The target is a SAM domain-containing protein from Daphnia.

Target sequence: MPSITKEMNTSGDNLNPAKPKPKATRPKPVYLWTTYDVQKWFRRHCSDFYTVYSDKMIQNGICGRALLRMNDISLERLGIQNAEHREEIWRQITKLRLKADILEMKDMEIRCKLNQEYKA

Starting nanobody, numbered sequentially along the chain: QVQLQESGGGLVQAGGSLRLSCTTSGLTLSDSVLSWFRQAPGEEREFVGAITGMSGVTDYADSVKGRFTISRDNAKNTFYLQMNSLKTEDTAVYYCAALQYEYGLIDQLKVYWGQGTQVTVSS

In silico complex, binder last:
């Protein structure tokens, strides 16, 4: 699962929080994904191919960093021989990469604002 | 040096259309993620849309899906935002941005921003 958040509301035994409930946690960056996270993504977004190819991805240790670097050649080397399957999987990887890049651009903007506020 | 410059902003009536251009230099568009952001007065800068330079895969904010289209012309080092069915809430300064790929490592990415162009949608 690419963004796993387990909300732990401690209303039963807590001391009152000092501040408002925090916003929902951000999804885990793809470059930090384990092989388990990649498998959850693959099952959700490439479901037609999960049962056929998930073992190949596990056997090759495909973590988030590896997933983001995949292309048609590397997918073929992984054992995905059907060109139409490779095209669809690559399309999903490209979409994932784009969303990860958008999140990073947003994060860079926030850090930039904080640095400017601390400049004196 | 990498430079991005927006053009094509202006005043337009609600329901109208406008096309923004981002002209780049010092950048290979096919190696970049090309994007548009906008900022209304008193608001945080928000994502509008992006296109991958090589494969042309796009993503858009929900508020603009179906109305805005990003395209690029790699030969002219220019990418575009076509804005249709404009609403008064689309009024903002629009910024183009480019994310340069480096070995696929997110913590080594560089983001380049334009200076912004004003879009004002009147009712």
């Amino acid at each position: 699962m690419p963004s796993i958040t387990k909300e732990m509301n401690t209303s039963g035994d807590n001391l009152n929080p000092a501040k408002p409930k925090p916003k929902a946690t951000r999804p885990k960056p793809v470059y930090l994904w384990t092989t388990y996270d990649v498998q959850k993504w693959f099952r959700r977004h490439c479901s037609d191919f999960y049962t056929v190819y998930s073992d190949k991805m596990i056997q090759n240790g495909i973590c988030g960093r590896a997933l983001l670097r995949m292309n048609d050649i590397s997918l073929e080397r992984l054992g995905i021989q059907n060109a139409e399957h490779r095209e669809e999987i690559w399309r999903q990887i490209t979409k994932l990469r784009l969303k990860a890049d958008i999140l990073e651009m947003k994060d860079m903007e926030i850090r930039c604002k904080l640095n400017q506020e601390y400049k004196a | 040096q990498v430079q991005l410059q927006e053009s094509g902003g202006g005043l337009v009536q609600a329901g109208g259309s406008l096309r923004l251009s981002c002209t780049t230099s010092g950048l290979t568009l096919s190696d970049s993620v090309l994007s548009w952001f906008r900022q209304a007065p008193g608001e945080e800068r928000e994502f509008v849309g992006a296109i991958t330079g090589m494969s042309g895969v796009t993503d858009y904010a929900d508020s603009v899906k179906g109305r805005f289209t990003i395209s690029r012309d790699n030969a002219k080092n220019t990418f575009y935002l076509q804005m249709n069915s404009l609403k008064t809430e689309d009024t903002a300064v629009y910024y183009c941005a480019a994310l340069q790929y480096e070995y696929g490592l997110i913590d080594q990415l560089k983001v380049y921003w334009g200076q912004g162009t004003q879009v004002t949608v009147s009712s």

All structures here are computed, so every effect on binding is a prediction rather than a measurement.

Trial 1 makes the edit T58L in the binder's CDR2, where Thr58 only grazes the target's Leu98. Is T58L predicted to improve binding, or is it a liability?

Result: It's a predicted liability, and the starting design remains the baseline. The variant has no reliable modeled pose, and threonine's marginal contact does not explain the loss.

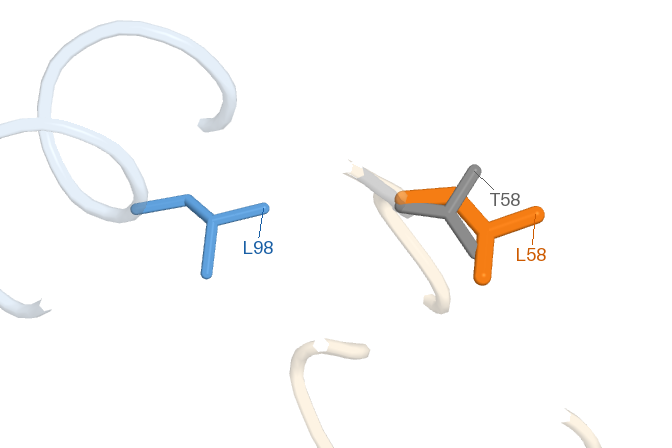
The binder's T58L edit beside the target's Leu98, with the old side chain gray, the new one orange and target residues blue. These views use one predicted model apiece and draw its polar contacts as dashes; only those that persist from model to model count as bonds in the text.

Trial 2 combines D59N and V111A. The binder's Asp59, in CDR2, forms a salt bridge with the target's Lys99 and rests against Leu98 and Ile102. Val111, in CDR3, contacts the target's Met105 and Met108. Up, down or flat: how does the pair affect predicted binding?

Result: Down, so neither edit is kept. No dependable pose emerges. Asparagine removes a charge and alanine removes nonpolar surface, and either or both could be responsible.

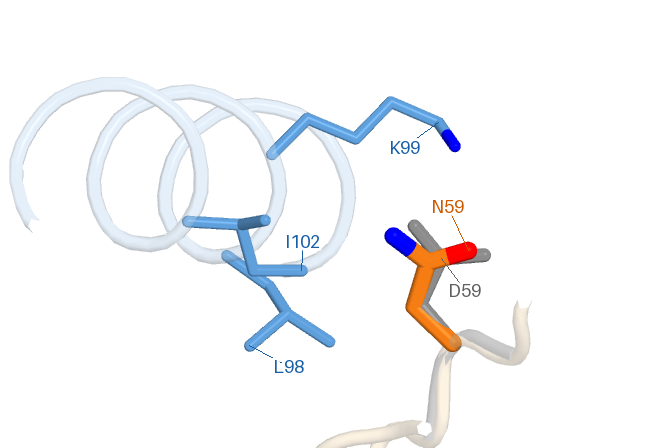
The binder's D59N edit with the target's Leu98, Lys99 and Ile102.

Trial 3 makes L99I and I106L, both in CDR3. The binder's Leu99 lies against the target's Asp101 and Met105, and Ile106 against its Tyr31 and Glu104. What is the expected effect on binding?

Result: The pair is expected to diminish binding and is dropped. The variant's placement is uncertain. Both edits preserve size and hydrophobicity while moving a branch point, which suggests that shape matters at one or both positions.

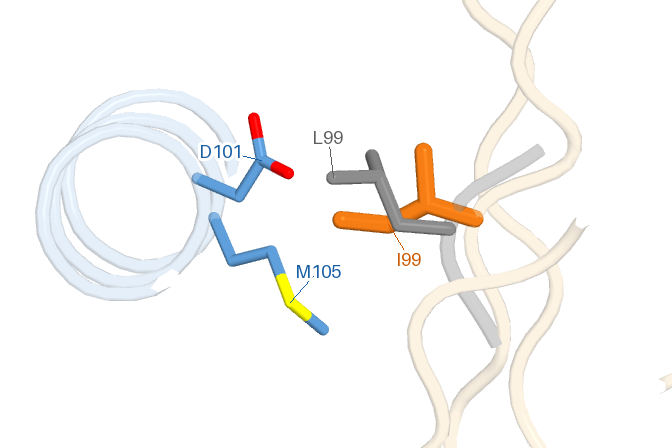
The binder's L99I edit with the target's Asp101 and Met105.

Trial 4 makes V33L in CDR1, where the binder's Val33 sits against the target's Asp101. What is the predicted effect on binding?

Result: Negative, and Val33 stays. The variant cannot be placed with confidence. The longer leucine may crowd this spot while offering the target's carboxylate no polar partner.

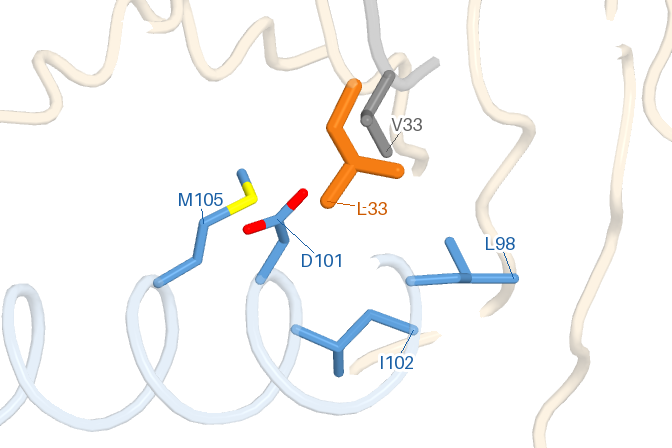
The binder's V33L edit among the target's Leu98, Asp101, Ile102 and Met105.

Trial 5 makes S55T in CDR2, where the binder's Ser55 just brushes the target's Thr94. Does it weaken or strengthen the predicted grip?

Result: Neither; the predicted grip is essentially unchanged, as is the baseline. Threonine makes the same faint contact, so an extra methyl group apparently adds too little reach.

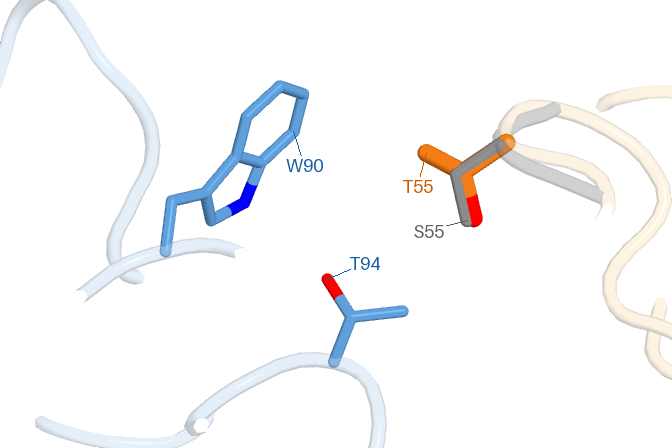
The binder's S55T edit near the target's Trp90 and Thr94.

Trial 6 makes L109K in CDR3. The binder's Leu109 has only glancing contact with the target's Asp101 and Met108. Is L109K an improvement or a liability for modeled binding?

Result: It improves modeled binding and enters the baseline. Lys109 forms salt bridges with the target's Asp101 and Glu104, and also lies along Glu104. A long, positively charged side chain probably suits this acidic patch better than a loosely placed leucine.

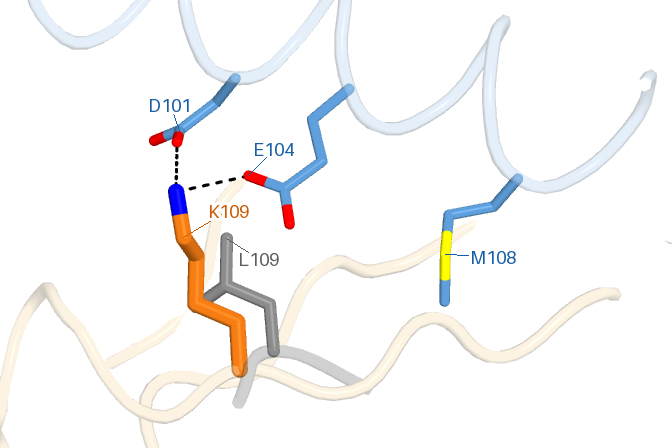
The binder's L109K edit with the target's Asp101, Glu104 and Met108.

Trial 7 makes L99T in CDR3, replacing the binder's leucine that contacts the target's Asp101 and Met105. Does predicted binding go up, go down or stay flat?

Result: Down, by a large margin, and Leu99 is retained. The model yields no trustworthy pose. Threonine is shorter and more polar, so it probably cannot cover the target's methionine as leucine does.

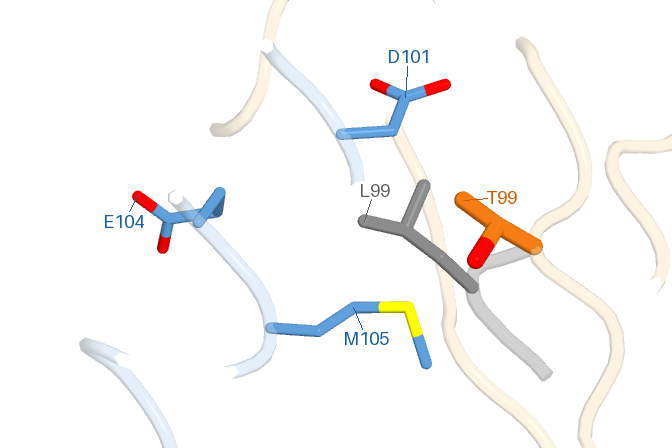
The binder's L99T edit with the target's Asp101, Glu104 and Met105.

Trial 8 makes S55L in CDR2, where the binder's serine still scarcely reaches the target's Thr94. Briefly, what effect on binding is expected?

Result: It is expected to enhance binding, and Leu55 joins Lys109 in the baseline. The leucine settles against the target's Trp90, Arg91 and Thr94, and the binder's neighboring Met54 now meets Trp90 too. Leucine seems long enough to bury nonpolar surface that serine and threonine leave uncovered.

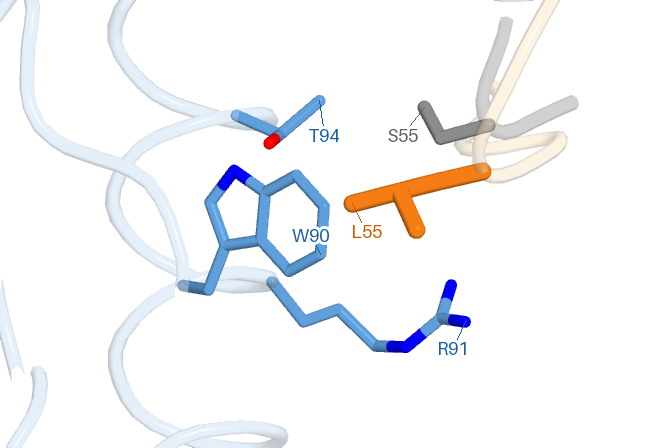
The binder's S55L edit with the target's Trp90, Arg91 and Thr94.

Trial 9 combines V33T in CDR1 with T52D in CDR2. In the current baseline, the binder's Val33 contacts the target's Leu98 and Asp101, while Thr52 contacts its Thr94 and Leu98. What is the predicted effect on binding?

Result: Positive, and both edits are carried forward. Thr33 keeps valine's contacts, reaches the target's Met105 and hydrogen-bonds to its Asp101. Asp52 stays against the target's Thr94 and trades Leu98 for a salt bridge with Arg97. Elsewhere, the binder's Lys109 rests on the target's Glu104 but loses its bridge to Asp101, and the binder's Asp59 leaves the target's Leu98.

Each edit plausibly gives a charged target residue a partner, and threonine does so without leucine's extra bulk. Since they arrive together, the credit cannot be divided.

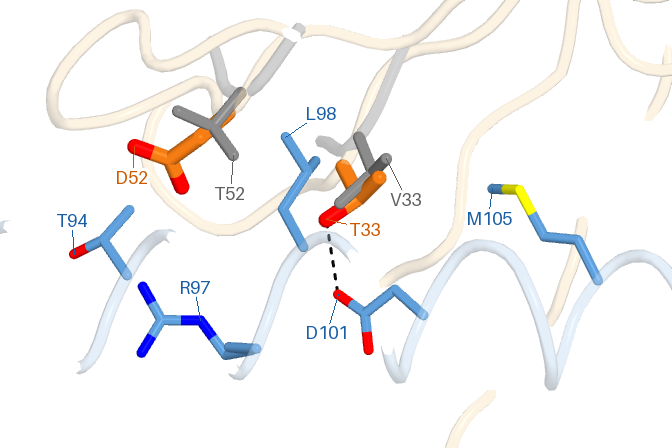
The binder's V33T and T52D edits with the target's Thr94, Arg97, Leu98, Asp101 and Met105.

Trial 10 makes I106W in CDR3. The binder's Ile106 now lies against the target's Arg65 and Leu68. Is the modeled grip weaker or stronger with tryptophan?

Result: Neither; the modeled grip is about the same, and Ile106 stays. Tryptophan leans on the target's Arg69 instead, while the binder's Ala50 picks up the target's Leu98. This looks like an even exchange of contacts.

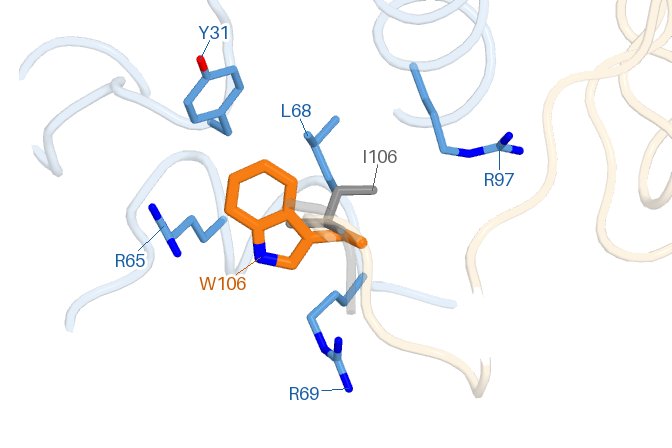
The binder's I106W edit near the target's Tyr31, Arg65, Leu68, Arg69 and Arg97.

Trial 11 combines S35T in CDR1 with D59F in CDR2. The binder's Ser35 touches the target's Met105, and Asp59 pairs with the target's Lys99 while contacting Ile102. Do these edits improve predicted binding, or are they a liability?

Result: Neither; the prediction is neutral, and the baseline stands. Thr35 still meets the target's Met105, and Phe59 lies against its Lys99 and Ile102. The binder's Ala50 gains the target's Leu98, and its Leu55 and Val57 gain Arg91, while its Phe47 loses Lys106. Added packing may offset the missing salt bridge, which appears dispensable in this combination.

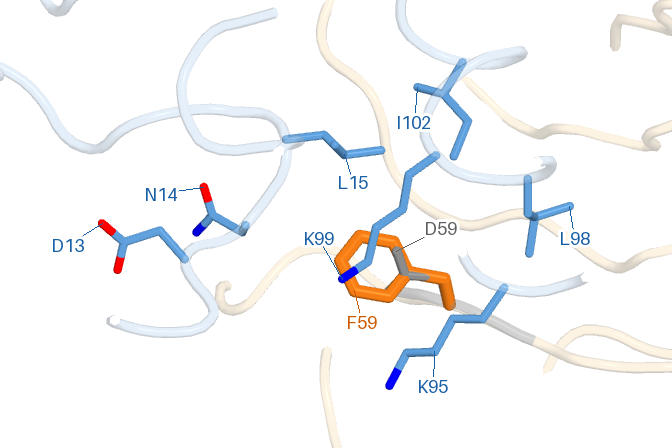
The binder's D59F edit near target residues including Lys95, Leu98, Lys99 and Ile102.

Trial 12 makes L99T on the updated baseline, where the binder's Leu99 contacts the target's Asp101, Glu104 and Met105. Up, down or flat for predicted binding?

Result: Down, though less steeply than before, and the edit is discarded. Thr99 only skims the target's Asp101 and Met105, and the binder's Ser35 also loses Met105. The binder gains salt bridges from Glu44 to the target's Lys113 and from Lys109 to its Asp101, and the binder's Trp113 reaches Met105. These apparently cannot replace leucine's close fit.

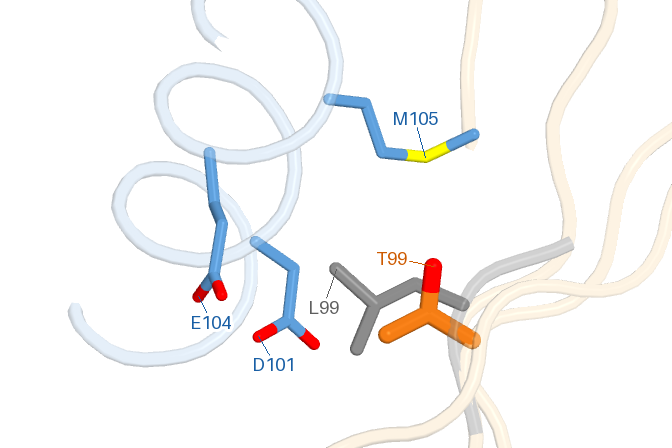
The binder's L99T edit beside the target's Asp101, Glu104 and Met105.

Trial 13 makes I106L alone, changing the CDR3 isoleucine that rests on the target's Arg65 and Leu68. What is it expected to do to binding?

Result: It is expected to have essentially no effect and is not adopted. Leu106 makes no lasting target contact, so isoleucine's contacts seem to contribute little. This points toward L99I as the trouble in trial 3, although the baseline was different then.

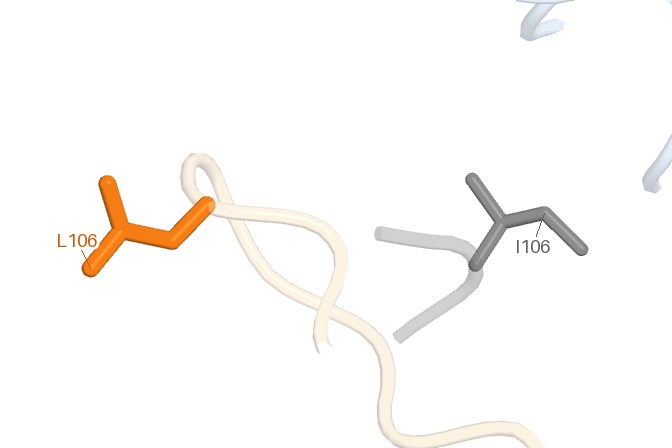
The binder's I106L edit, with no target residue near enough to draw.

Trial 14 makes V57F in CDR2, where the binder's Val57 contacts the target's Thr94 and Lys95. How does it affect modeled binding?

Result: Neutral, so Val57 stays. The ring keeps those contacts and extends to the target's Arg91, while the binder's Thr33 loses the target's Leu98. There seems to be room for bulk here but no net reward.

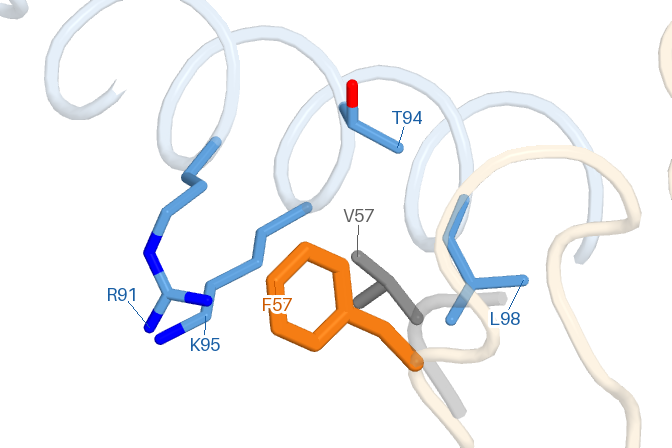
The binder's V57F edit with the target's Arg91, Thr94, Lys95 and Leu98.

Trial 15 combines Y101F and L105V in CDR3. The binder's Tyr101 lies against the target's Arg97 and hydrogen-bonds to its Asp101, while Leu105 has no consistent target contact. Does the pair weaken or strengthen the predicted grip?

Result: Neither; the predicted grip holds about steady, and the baseline is unchanged. Neither new residue stays in touch with the target. The binder's Ile106 loses the target's Arg65 and Leu68, and the binder's Leu99 shifts from the target's Glu104 to Met108. The binder's Lys109 regains its bridge to the target's Asp101, and its Ala50 gains Leu98. These gains may compensate for the lost tyrosine hydroxyl.

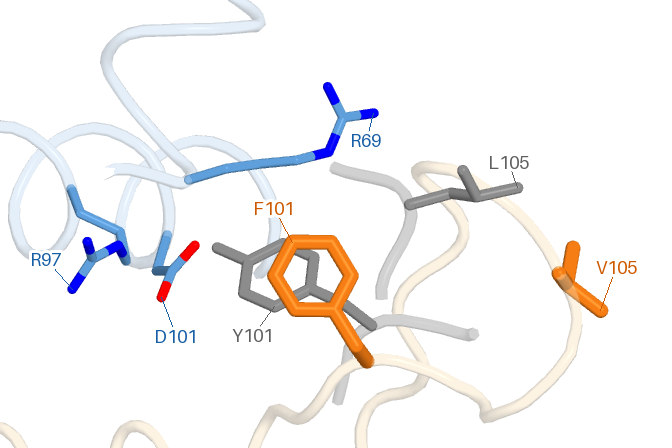
The binder's Y101F and L105V edits near the target's Arg69, Arg97 and Asp101.

Trial 16 makes D52Y in CDR2. The binder's Asp52 contacts the target's Thr94 and forms a salt bridge with its Arg97. Is tyrosine a predicted improvement or a liability?

Result: It's a predicted liability, so Asp52 stays. Tyr52 contacts the target's Thr94, Arg97 and Leu98 and hydrogen-bonds to Arg97, but the charge pairing is gone. The binder's Leu55 moves from the target's Thr94 to Arg91, while the binder's Thr33 and Ile106 lose the target's Leu98 and Leu68, respectively. A compact carboxylate probably serves the arginine better than a ring that disturbs its neighbors.

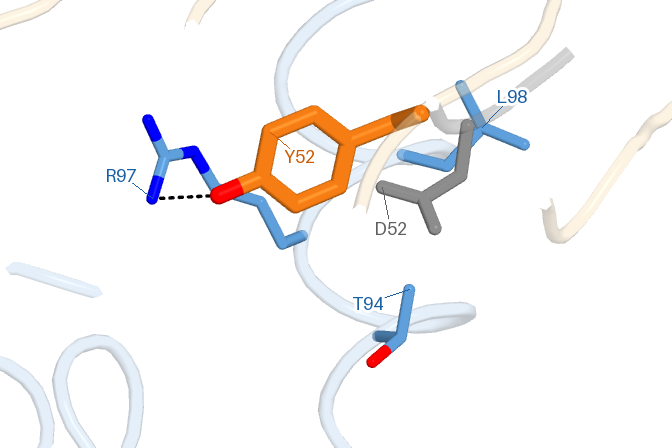
The binder's D52Y edit with the target's Thr94, Arg97 and Leu98.

Trial 17 makes L105Y in CDR3, where the binder's Leu105 has no regular partner on the target. Is predicted binding up, down or flat?

Result: Flat, and the edit is left out. Tyrosine finds no stable contact either, which suggests that this position lies outside the working interface.

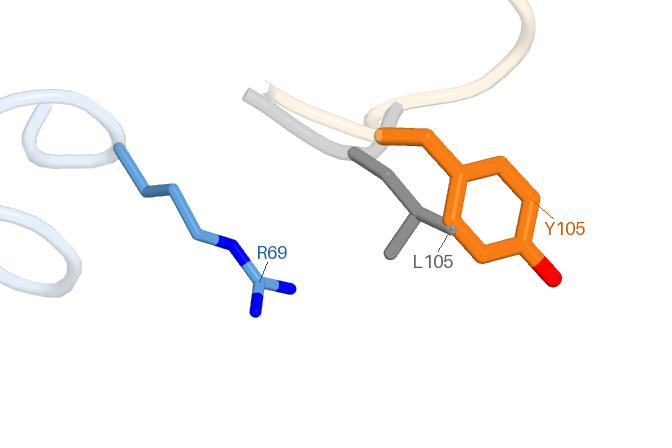
The binder's L105Y edit near the target's Arg69.

Trial 18 makes I106Q in CDR3, replacing the binder's isoleucine beside the target's Arg65 and Leu68 with a polar amide. What is the expected effect on binding?

Result: Essentially none is expected, and the baseline stands. Gln106 instead lies against the target's Arg69 and hydrogen-bonds to it. With tryptophan, leucine and glutamine all matching isoleucine, this position appears permissive.

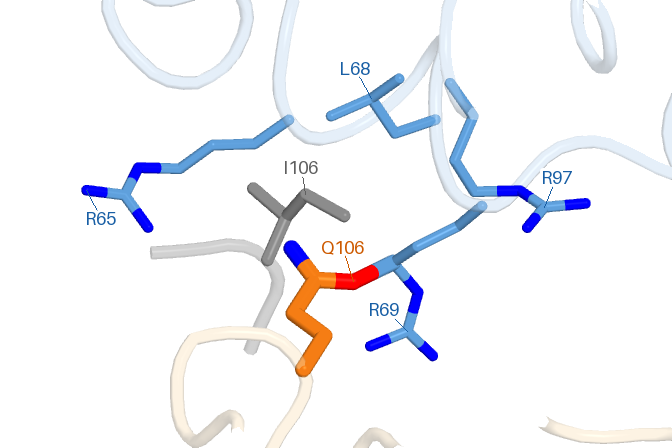
The binder's I106Q edit with the target's Arg65, Leu68, Arg69 and Arg97.

The best design overall carries V33T, T52D, S55L and L109K. It is predicted to bind far better than the starting nanobody, and its interface is modeled with confidence.

Final sequence: QVQLQESGGGLVQAGGSLRLSCTTSGLTLSDSTLSWFRQAPGEEREFVGAIDGMLGVTDYADSVKGRFTISRDNAKNTFYLQMNSLKTEDTAVYYCAALQYEYGLIDQKKVYWGQGTQVTVSS

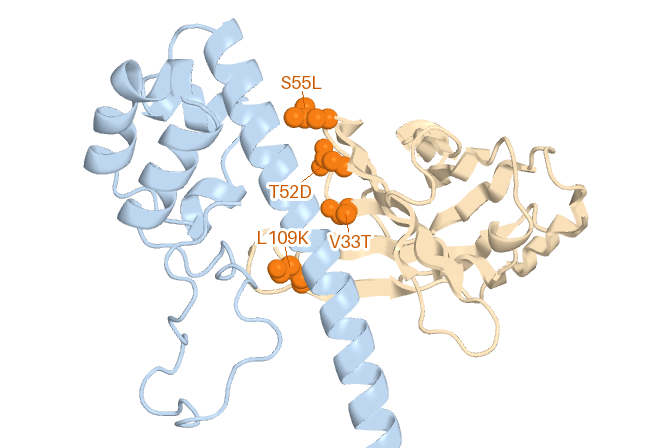
The whole final complex, with the target pale blue, the binder pale orange and side chains that differ from the start as orange spheres.

The predictions favor a binder that covers the target's helical surface from Trp90 to Glu109, matching nonpolar patches with close packing and charged residues with suitable partners. The binder's Leu99 is the clearest requirement, lying against the target's Asp101, Glu104 and Met105. Around it, the binder's Phe37, Phe47 and Val111 cover the target's Ile102, Met105, Lys106 and Met108, though none is tested alone.

The predictions also favor a nonpolar side chain with leucine's reach at binder position 55, toward the target's Trp90, and lysine at binder position 109, beside the target's acidic patch, although its salt bridges vary between models. A small hydrogen-bond donor at binder position 33 and a compact acid at 52 are favored as a pair, facing the target's Asp101 and Arg97.

Edits to avoid in the binder, on these predictions, are threonine and probably isoleucine at 99, leucine at 33 or 58, tyrosine at 52, and D59N together with V111A. Binder positions 57, 105 and 106 tolerate the replacements tried, but their extra bulk or new contacts bring no predicted gain.